# A nanobody against a Cereibacter histidine kinase

The target is a signal transduction histidine kinase from Cereibacter, possibly just one domain of it.

Target sequence: MEQTQENRTRVLVVDDQYLIAMDLVCMLEQLGYSPVGPAASVAEALATLARDGADLALLDETLAGESALPVAMRLQEQGIPFVVVSGHVRSISGNPLLQAARRLEKPLTNKRLAETLMLLRDARK

Starting nanobody: QVQLVEYGGGSVQAGGYLRLSCVASGSISRLNYMGWYRQAPGKERELVASIYSDGDINYADSVKGRFTISRDNAKNTVYLQMNSLKPEDTAVYYCAAAKIEFIPTVYWGQGTQVTVSS

Predicted complex (target, then binder):
């Protein structure tokens, strides 16, 4: 079990709902991960990735009424594993990349989040 | 590594019907998502219908009630039954597929032309 922050896996949180985003941040810290963000918009998420990077991501499907597709495309380009954290599935026209992502349904428990993060870490390697 | 081939396109008069199929081959294990998209000249590609391997289905509003997507998992084939066709349905229809993964990849077919005459 690593105890230094430099060894912790960094997880980008992208969600426009502040209380949900902060719950995720707290859960990540409790599970021994280093949160990045949270980012509440596509523009903020892309800027955060460019500035800070990330090893994994938790991505809401819509951000303030716009699709998270540009963030998903950037994560895919950089080989960063991610899941879509959502309460339901919506079809997004033009490109099914978000529909092809693994999903983690709200509301989250520490157990389900921990299991999902382990799978994400394995996918990276 | 996944190849998709569309079949069943053609020309039909308004009010008619067509059935498209898309056969997947190659590294097709766990191909969990399949769908139909279309692109008319000068327009962006749009979703028509999509289906997951567990049976979840989505349709574009413009085709609901007229089009039906279905899937044969044993044959790795997705179908689109298009009824009550309108001239506005004229487009190249593309099959798309993906594996549900943590770093997903989308595969596309070459497309099949559907033309609906007045």
């Amino acid at each position: 079990m690593e105890q230094t922050q430099e060894n912790r896996t960094r997880v980008l949180v992208v969600d426009d709902q502040y209380l949900i985003a902060m719950d995720l941040v707290c859960m990540l810290e409790q599970l021994g991960y280093s949160p990045v963000g949270p980012a509440a918009s596509v523009a903020e998420a892309l800027a955060t990735l460019a500035r800070d990077g990330a090893d994994l991501a938790l991505l809401d499907e819509t951000l303030a009424g716009e699709s998270a597709l540009p963030v998903a495309m950037r994560l895919q380009e950089q080989g960063i594993p991610f899941v879509v954290v959502s309460g339901h599935v919506r079809s997004i026209s033009g490109n099914p990349l978000l529909q092809a992502a693994r999903r983690l349904e709200k509301p989250l428990t520490n157990k389900r989040l921990a299991e999902t993060l382990m799978l994400l870490r394995d996918a990276r390697k | 590594q996944v190849q998709l081939v569309e079949y069943g396109g053609g020309s039909v008069q308004a009010g008619g019907y067509l059935r498209l199929s898309c056969v997947a081959s190659g590294s097709i294990s766990r191909l969990n998502y399949m769908g139909w998209y279309r692109q008319a000249p000068g327009k962006e590609r749009e979703l028509v219908a999509s289906i997951y391997s567990d049976g979840d289905i989505n349709y574009a509003d413009s085709v609901k009630g007229r089009f039906t997507i279905s899937r044969d998992n044993a044959k790795n084939t997705v179908y689109l039954q298009m009824n009550s066709l309108k001239p506005e349905d004229t487009a190249v229809y593309y099959c798309a597929a993906a594996k549900i993964e943590f770093i997903p990849t989308v595969y596309w077919g070459q497309g099949t032309q559907v033309t609906v005459s007045s």

The site spans a target strand (Phe82, Val83), helical residues including Leu97, Ala100, Leu119, Leu120 and Ala123, and nearby loops. Numbering is sequential along each chain, without an antibody scheme. Edited residues are the binder's, and the residues they touch are the target's.

All structures and binding changes here are computed predictions, not observations. Each mutant is built on the incumbent, the best design so far, and compared with it.

## CDR3 and the target strand

Do alanine 98 to isoleucine and phenylalanine 102 to tyrosine enhance predicted affinity? Ala98 grazes Ala100, while Phe102 hydrogen-bonds backbone to backbone with Phe82 and packs against Pro81, Val83, Arg102, Leu119, Leu120 and Ala123.

No, it is greatly diminished. The mutant has no reliable pose, so contacts cannot tell which edit is responsible.

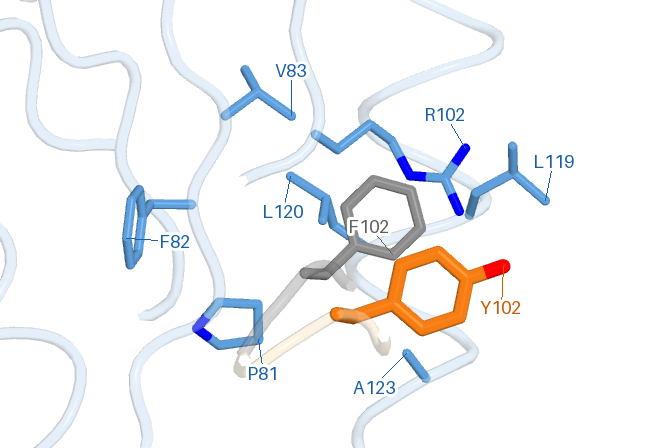
Phenylalanine 102 to tyrosine near target Phe82, Val83 and Leu119, with the old side chain gray, the new one orange and target residues blue. Only one of the repeated predictions is pictured each time, with dashes for its possible hydrogen bonds; only those that persist from model to model count as bonds in the text.

With aspartate 56 to serine and threonine 105 to serine, would the modelled complex be more or less stable? Neither old residue has a steady contact.

About equally stable, so the incumbent stays. Ser56 remains out of contact and Ser105 only brushes Gln76, which probably explains the indifference.

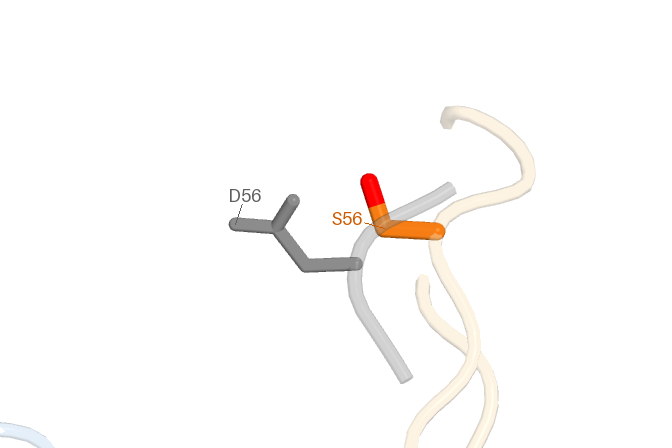
Aspartate 56 to serine, with no target residue close enough to draw.

Where does a mutant stand if those two serine edits join glutamate 101 to glycine and phenylalanine 102 to tyrosine? Glu101 forms backbone hydrogen bonds with Ala100 and Arg102, and Phe102 lies against the strand and the leucines.

Ahead in predicted binding, and all four edits carry forward. The backbone bonds survive, and Tyr102 keeps the old packing except at Pro81. Binder Ile103 loses Ile80. Since the serines alone changed little, the gain probably involves positions 101 and 102; glycine may let the loop settle around the ring.

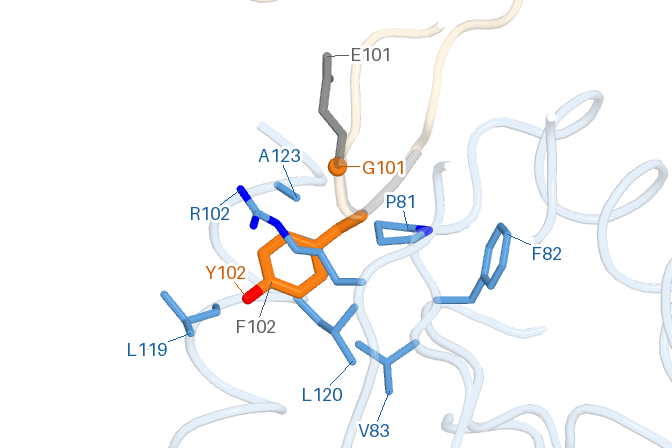
Phenylalanine 102 to tyrosine and glutamate 101 to glycine, near target Phe82, Arg102 and Leu120.

Do alanine 98 to isoleucine and isoleucine 100 to threonine improve expected affinity? Ala98 just reaches Ala100, and Ile100 rests against Ala100 and Arg102.

No, it falls sharply. No dependable pose emerges, leaving the cause unexplained.

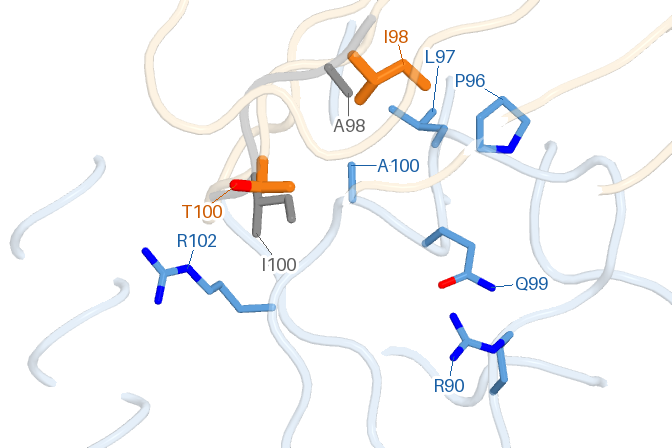
Isoleucine 100 to threonine and alanine 98 to isoleucine, near target Pro96, Ala100 and Arg102.

Would tyrosine 102 to leucine and isoleucine 103 to lysine make the predicted complex more or less stable? Tyr102 covers Val83, Arg102, Leu119, Leu120 and Ala123, and Ile103 sits on Gly79 and Pro81.

Less stable. Leu102 keeps the backbone bond but loses Val83, Lys103 adds Ala123, and binder Ile100 loses Arg102. Leucine may underfill the ring's space, or a charge may suit the nonpolar neighbours poorly.

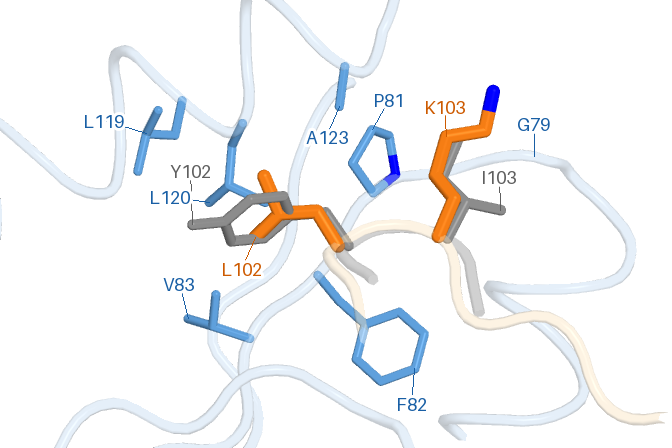
Tyrosine 102 to leucine and isoleucine 103 to lysine, near target Pro81, Val83 and Ala123.

How does a mutant with serine 50 to asparagine, tyrosine 102 to tryptophan, isoleucine 103 to glutamine and proline 104 to alanine compare? Ser50 has no steady contact, Tyr102 and Ile103 pack as just described, and Pro104 nestles among Phe82, Leu97, Ala100 and Ala101.

Far behind in predicted binding, with no trustworthy pose. Changing three consecutive contact residues plausibly spoils the loop's fit.

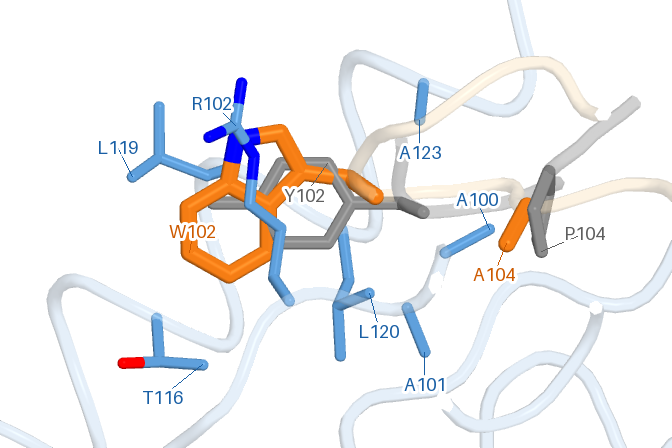
Tyrosine 102 to tryptophan and proline 104 to alanine, near target Ala100, Arg102 and Leu119.

## CDR1, CDR2 and the start of CDR3

Do serine 53 to glycine and lysine 99 to arginine raise predicted affinity? Ser53 makes no lasting contact, and Lys99 skims Ala100.

No, it is comparable, and neither edit is kept. Contacts are unchanged, and arginine preserves the charge at what seems a peripheral position.

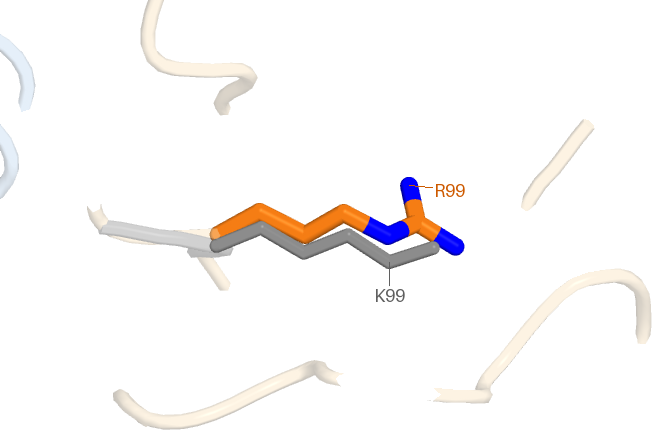
Lysine 99 to arginine, with no target residue near enough to show.

Would tyrosine 52 to threonine and isoleucine 100 to threonine stabilize or destabilize the modelled complex? Tyr52 packs against Arg90 and hydrogen-bonds to it, while Ile100 touches Ala100 and Arg102.

They stabilize it, and this mutant becomes the incumbent. Thr52 has no steady contact and Thr100 keeps only Ala100, so contacts do not explain the gain. Smaller side chains might ease the approach of CDR3.

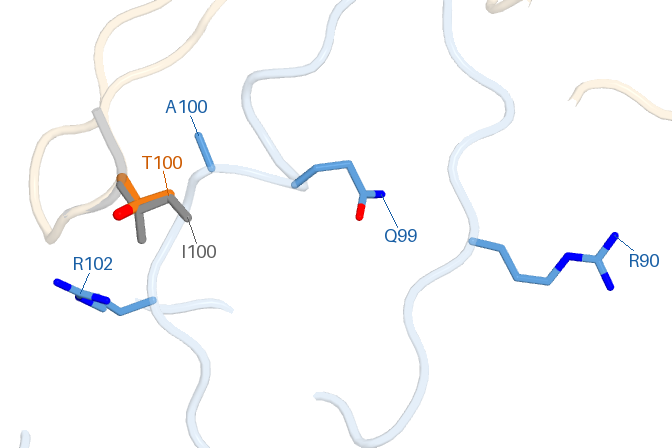
Isoleucine 100 to threonine, near target Arg90, Ala100 and Arg102.

Where do leucine 31 to phenylalanine and alanine 98 to isoleucine place the design? Leu31 has no stable contact, and Ala98 lightly touches Ala100.

Ahead in expected binding, and both edits are kept. Phe31 stays out of contact, Ile98 brushes Pro96 and Ala100, and binder Ile103 gains Ala123. Binder Tyr33 loses its packing on Pro96, and binder Tyr37 loses Gly94. The edits may reposition the loops. Ile98 appeared in two earlier mutants that fared badly, so its effect seems to depend on the surrounding sequence.

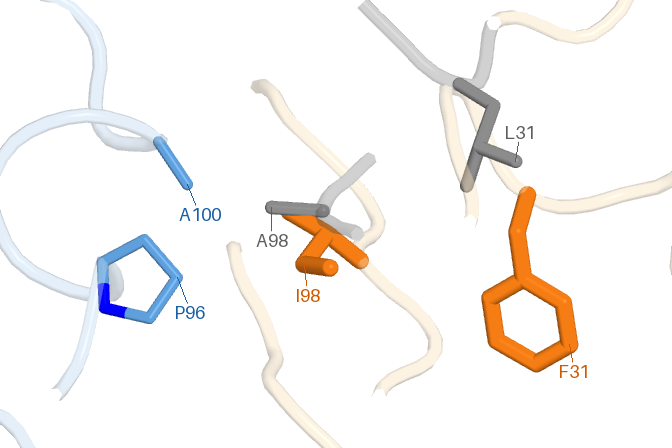
Alanine 98 to isoleucine and leucine 31 to phenylalanine, with target Pro96 and Ala100.

## Around target Pro96 and Gln76

Do tyrosine 33 to phenylalanine and valine 106 to leucine strengthen predicted binding? Tyr33 grazes Pro96, while Val106 packs on Pro96 and Leu97 and hydrogen-bonds through its backbone to Gln76.

No, it is much weaker, and the pose is uncertain. The longer leucine may crowd its site, though the lost hydroxyl could also matter.

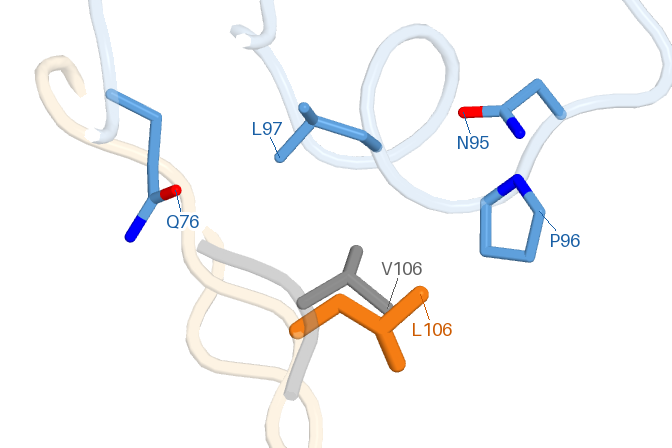
Valine 106 to leucine, near target Gln76, Pro96 and Leu97.

Would the computed complex be more or less stable with tyrosine 33 to serine, glycine 101 to serine, isoleucine 103 to phenylalanine and proline 104 to tyrosine? Tyr33 brushes Pro96, Gly101 bonds to the backbone of Ala100 and Arg102, Ile103 touches Gly79, Pro81 and Ala123, and Pro104 sits by Phe82 and Leu97.

Far less stable, with no convincing pose. Two new rings may be too bulky here.

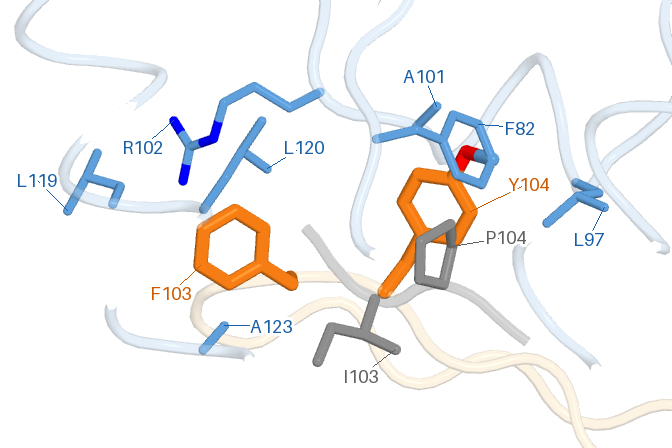
Proline 104 to tyrosine and isoleucine 103 to phenylalanine, near target Phe82, Leu97 and Ala123.

Where does a mutant with isoleucine 103 to alanine and serine 105 to proline stand? Ile103 spans Gly79, Pro81 and Ala123, and Ser105 rests on Gln76.

Far behind in predicted binding, and the pose shifts. Ala103 retains only Pro81, and Pro105 scarcely reaches Gln76. Binder Tyr33 gains Pro96, Gln99 and Ala100, but binder Pro104 loses Leu97, and binder Tyr37 and Val106 lose Pro96. Reduced packing or a stiffened backbone may unseat the loop.

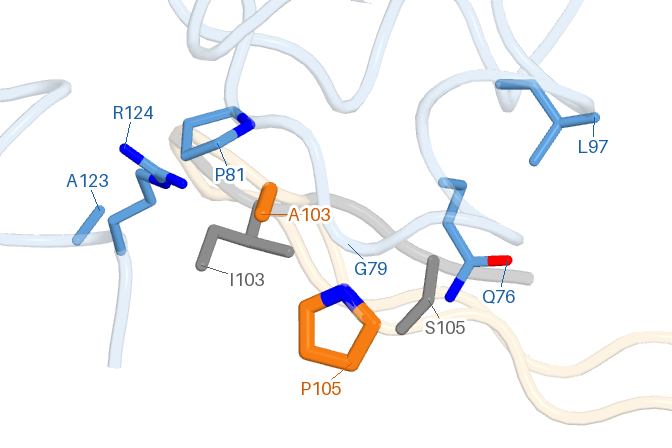
Isoleucine 103 to alanine and serine 105 to proline, near target Gln76, Pro81 and Ala123.

## The centre of CDR3

Do threonine 100 to lysine, tyrosine 102 to phenylalanine, isoleucine 103 to leucine and valine 106 to isoleucine enhance modelled affinity? Thr100 touches Ala100, Tyr102 and Ile103 both reach Ala123, and Val106 bonds to Gln76.

No, it drops steeply. Lys100 keeps Ala100 and Leu103 gains Ile80, but Phe102 and Leu103 both lose Ala123. Ile106 lacks the Gln76 bond, and binder Trp108 loses Asn95. Small changes in shape may add up to a poor fit.

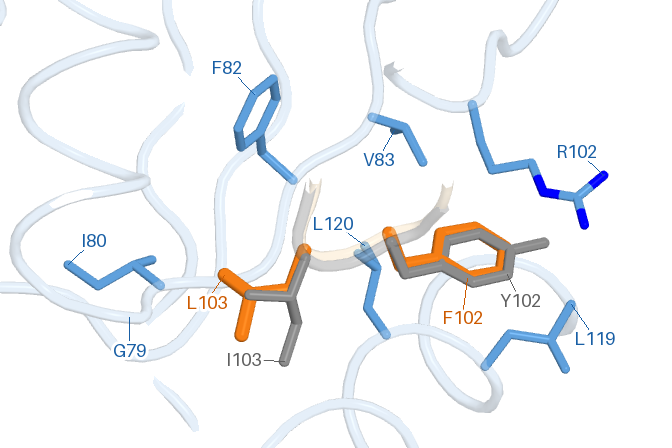
Tyrosine 102 to phenylalanine and isoleucine 103 to leucine, near target Ile80, Val83 and Leu120.

What happens to predicted stability with threonine 100 to valine, glycine 101 to glutamine, tyrosine 102 to tryptophan and proline 104 to methionine? The old residues touch Ala100, pair with the target backbone and pack around Phe82.

It falls greatly, and no pose is dependable. Added bulk is a possible cause, but no edit is isolated.

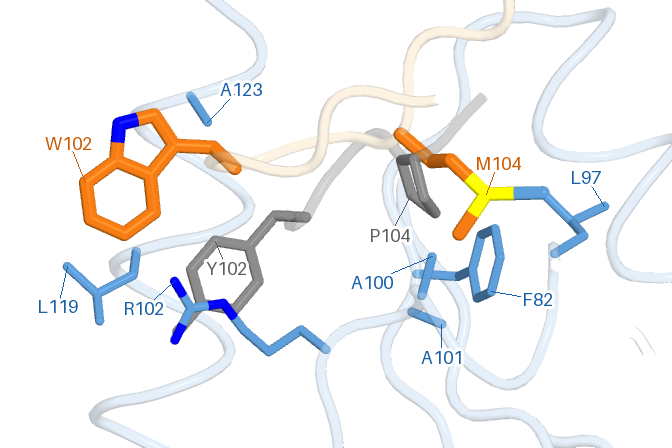
Tyrosine 102 to tryptophan and proline 104 to methionine, near target Phe82, Leu97 and Leu119.

How do glycine 101 to tryptophan and tyrosine 102 to arginine compare with the incumbent? Gly101 contributes backbone bonds, and Tyr102 packs among Val83, Arg102 and the leucines.

Far behind in expected binding, without a settled pose. Arginine would bring positive charge to a largely nonpolar patch beside target Arg102, and tryptophan may crowd the loop.

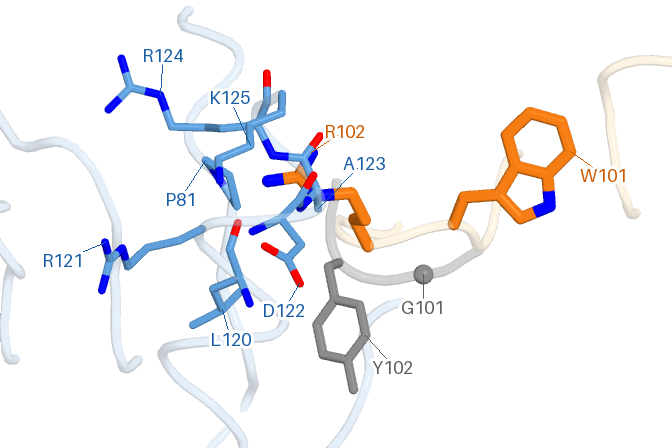
Tyrosine 102 to arginine and glycine 101 to tryptophan, laid onto the earlier design's pose near target Pro81, Leu120 and Ala123.

Do isoleucine 103 to phenylalanine and proline 104 to histidine increase predicted affinity? Ile103 lies over Gly79, Pro81 and Ala123, and Pro104 meets Phe82, Leu97, Ala100 and Ala101.

No, it is far lower, and the binder cannot be reliably placed. Histidine is larger and more polar than proline, and phenylalanine may overfill its own site.

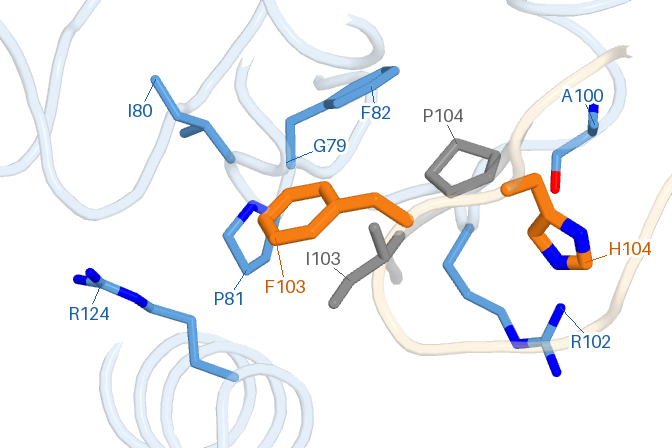
Proline 104 to histidine and isoleucine 103 to phenylalanine, laid onto the earlier design's pose near target Pro81, Phe82 and Ala100.

Would glycine 101 to glutamine and proline 104 to methionine leave the modelled complex more or less stable? Gly101 pairs with Ala100 and Arg102, and Pro104 occupies the hollow by Phe82 and Leu97.

Much less stable, with no credible pose. This pair is disruptive even with Thr100 and Tyr102 intact, perhaps because the loop needs proline's compact, rigid ring.

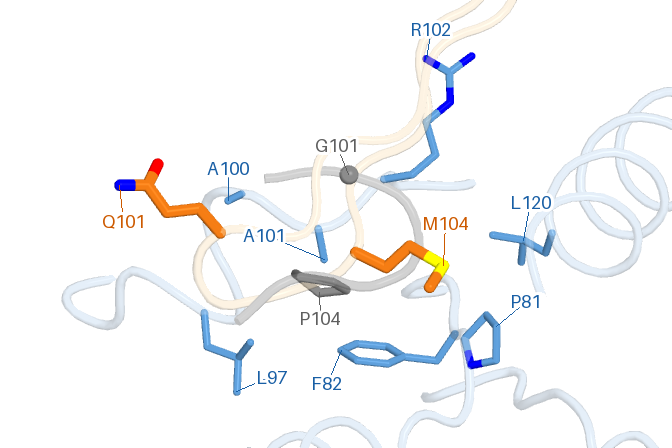
Proline 104 to methionine and glycine 101 to glutamine, near target Phe82, Leu97 and Ala101.

## What the target wants

The best design carries Phe31, Thr52, Ser56, Ile98, Thr100, Gly101, Tyr102 and Ser105. It is predicted to bind far better than the start, with a confidently modelled interface.

Final nanobody: QVQLVEYGGGSVQAGGYLRLSCVASGSISRFNYMGWYRQAPGKERELVASITSDGSINYADSVKGRFTISRDNAKNTVYLQMNSLKPEDTAVYYCAAIKTGYIPSVYWGQGTQVTVSS

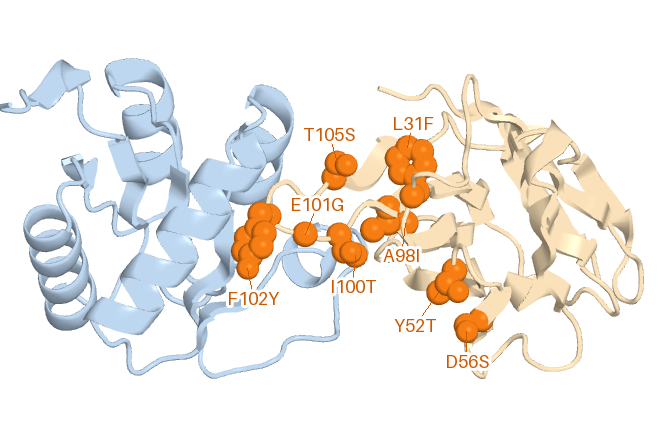
The final complex, with the target pale blue, the binder pale orange and side chains that differ from the start as orange spheres.

The predictions favor a CDR3 whose backbone at positions 101 and 102 pairs with target Ala100, Arg102 and Phe82. They favor glycine at 101, a tyrosine ring at 102 against target Val83, Leu119, Leu120 and Ala123, and isoleucine at 103 over target Pro81. Proline suits 104 and valine suits 106, both beside target Leu97. Binder framework residues Tyr37, Arg45 and Trp108 cover the target loop from Gly94 to Pro96.

The predictions disfavor replacing Pro104 or Ile103, enlarging Gly101 or Val106, and putting tryptophan or positive charge at 102. Because edits always came in groups, these preferences are inferences, and they may shift with the surrounding sequence.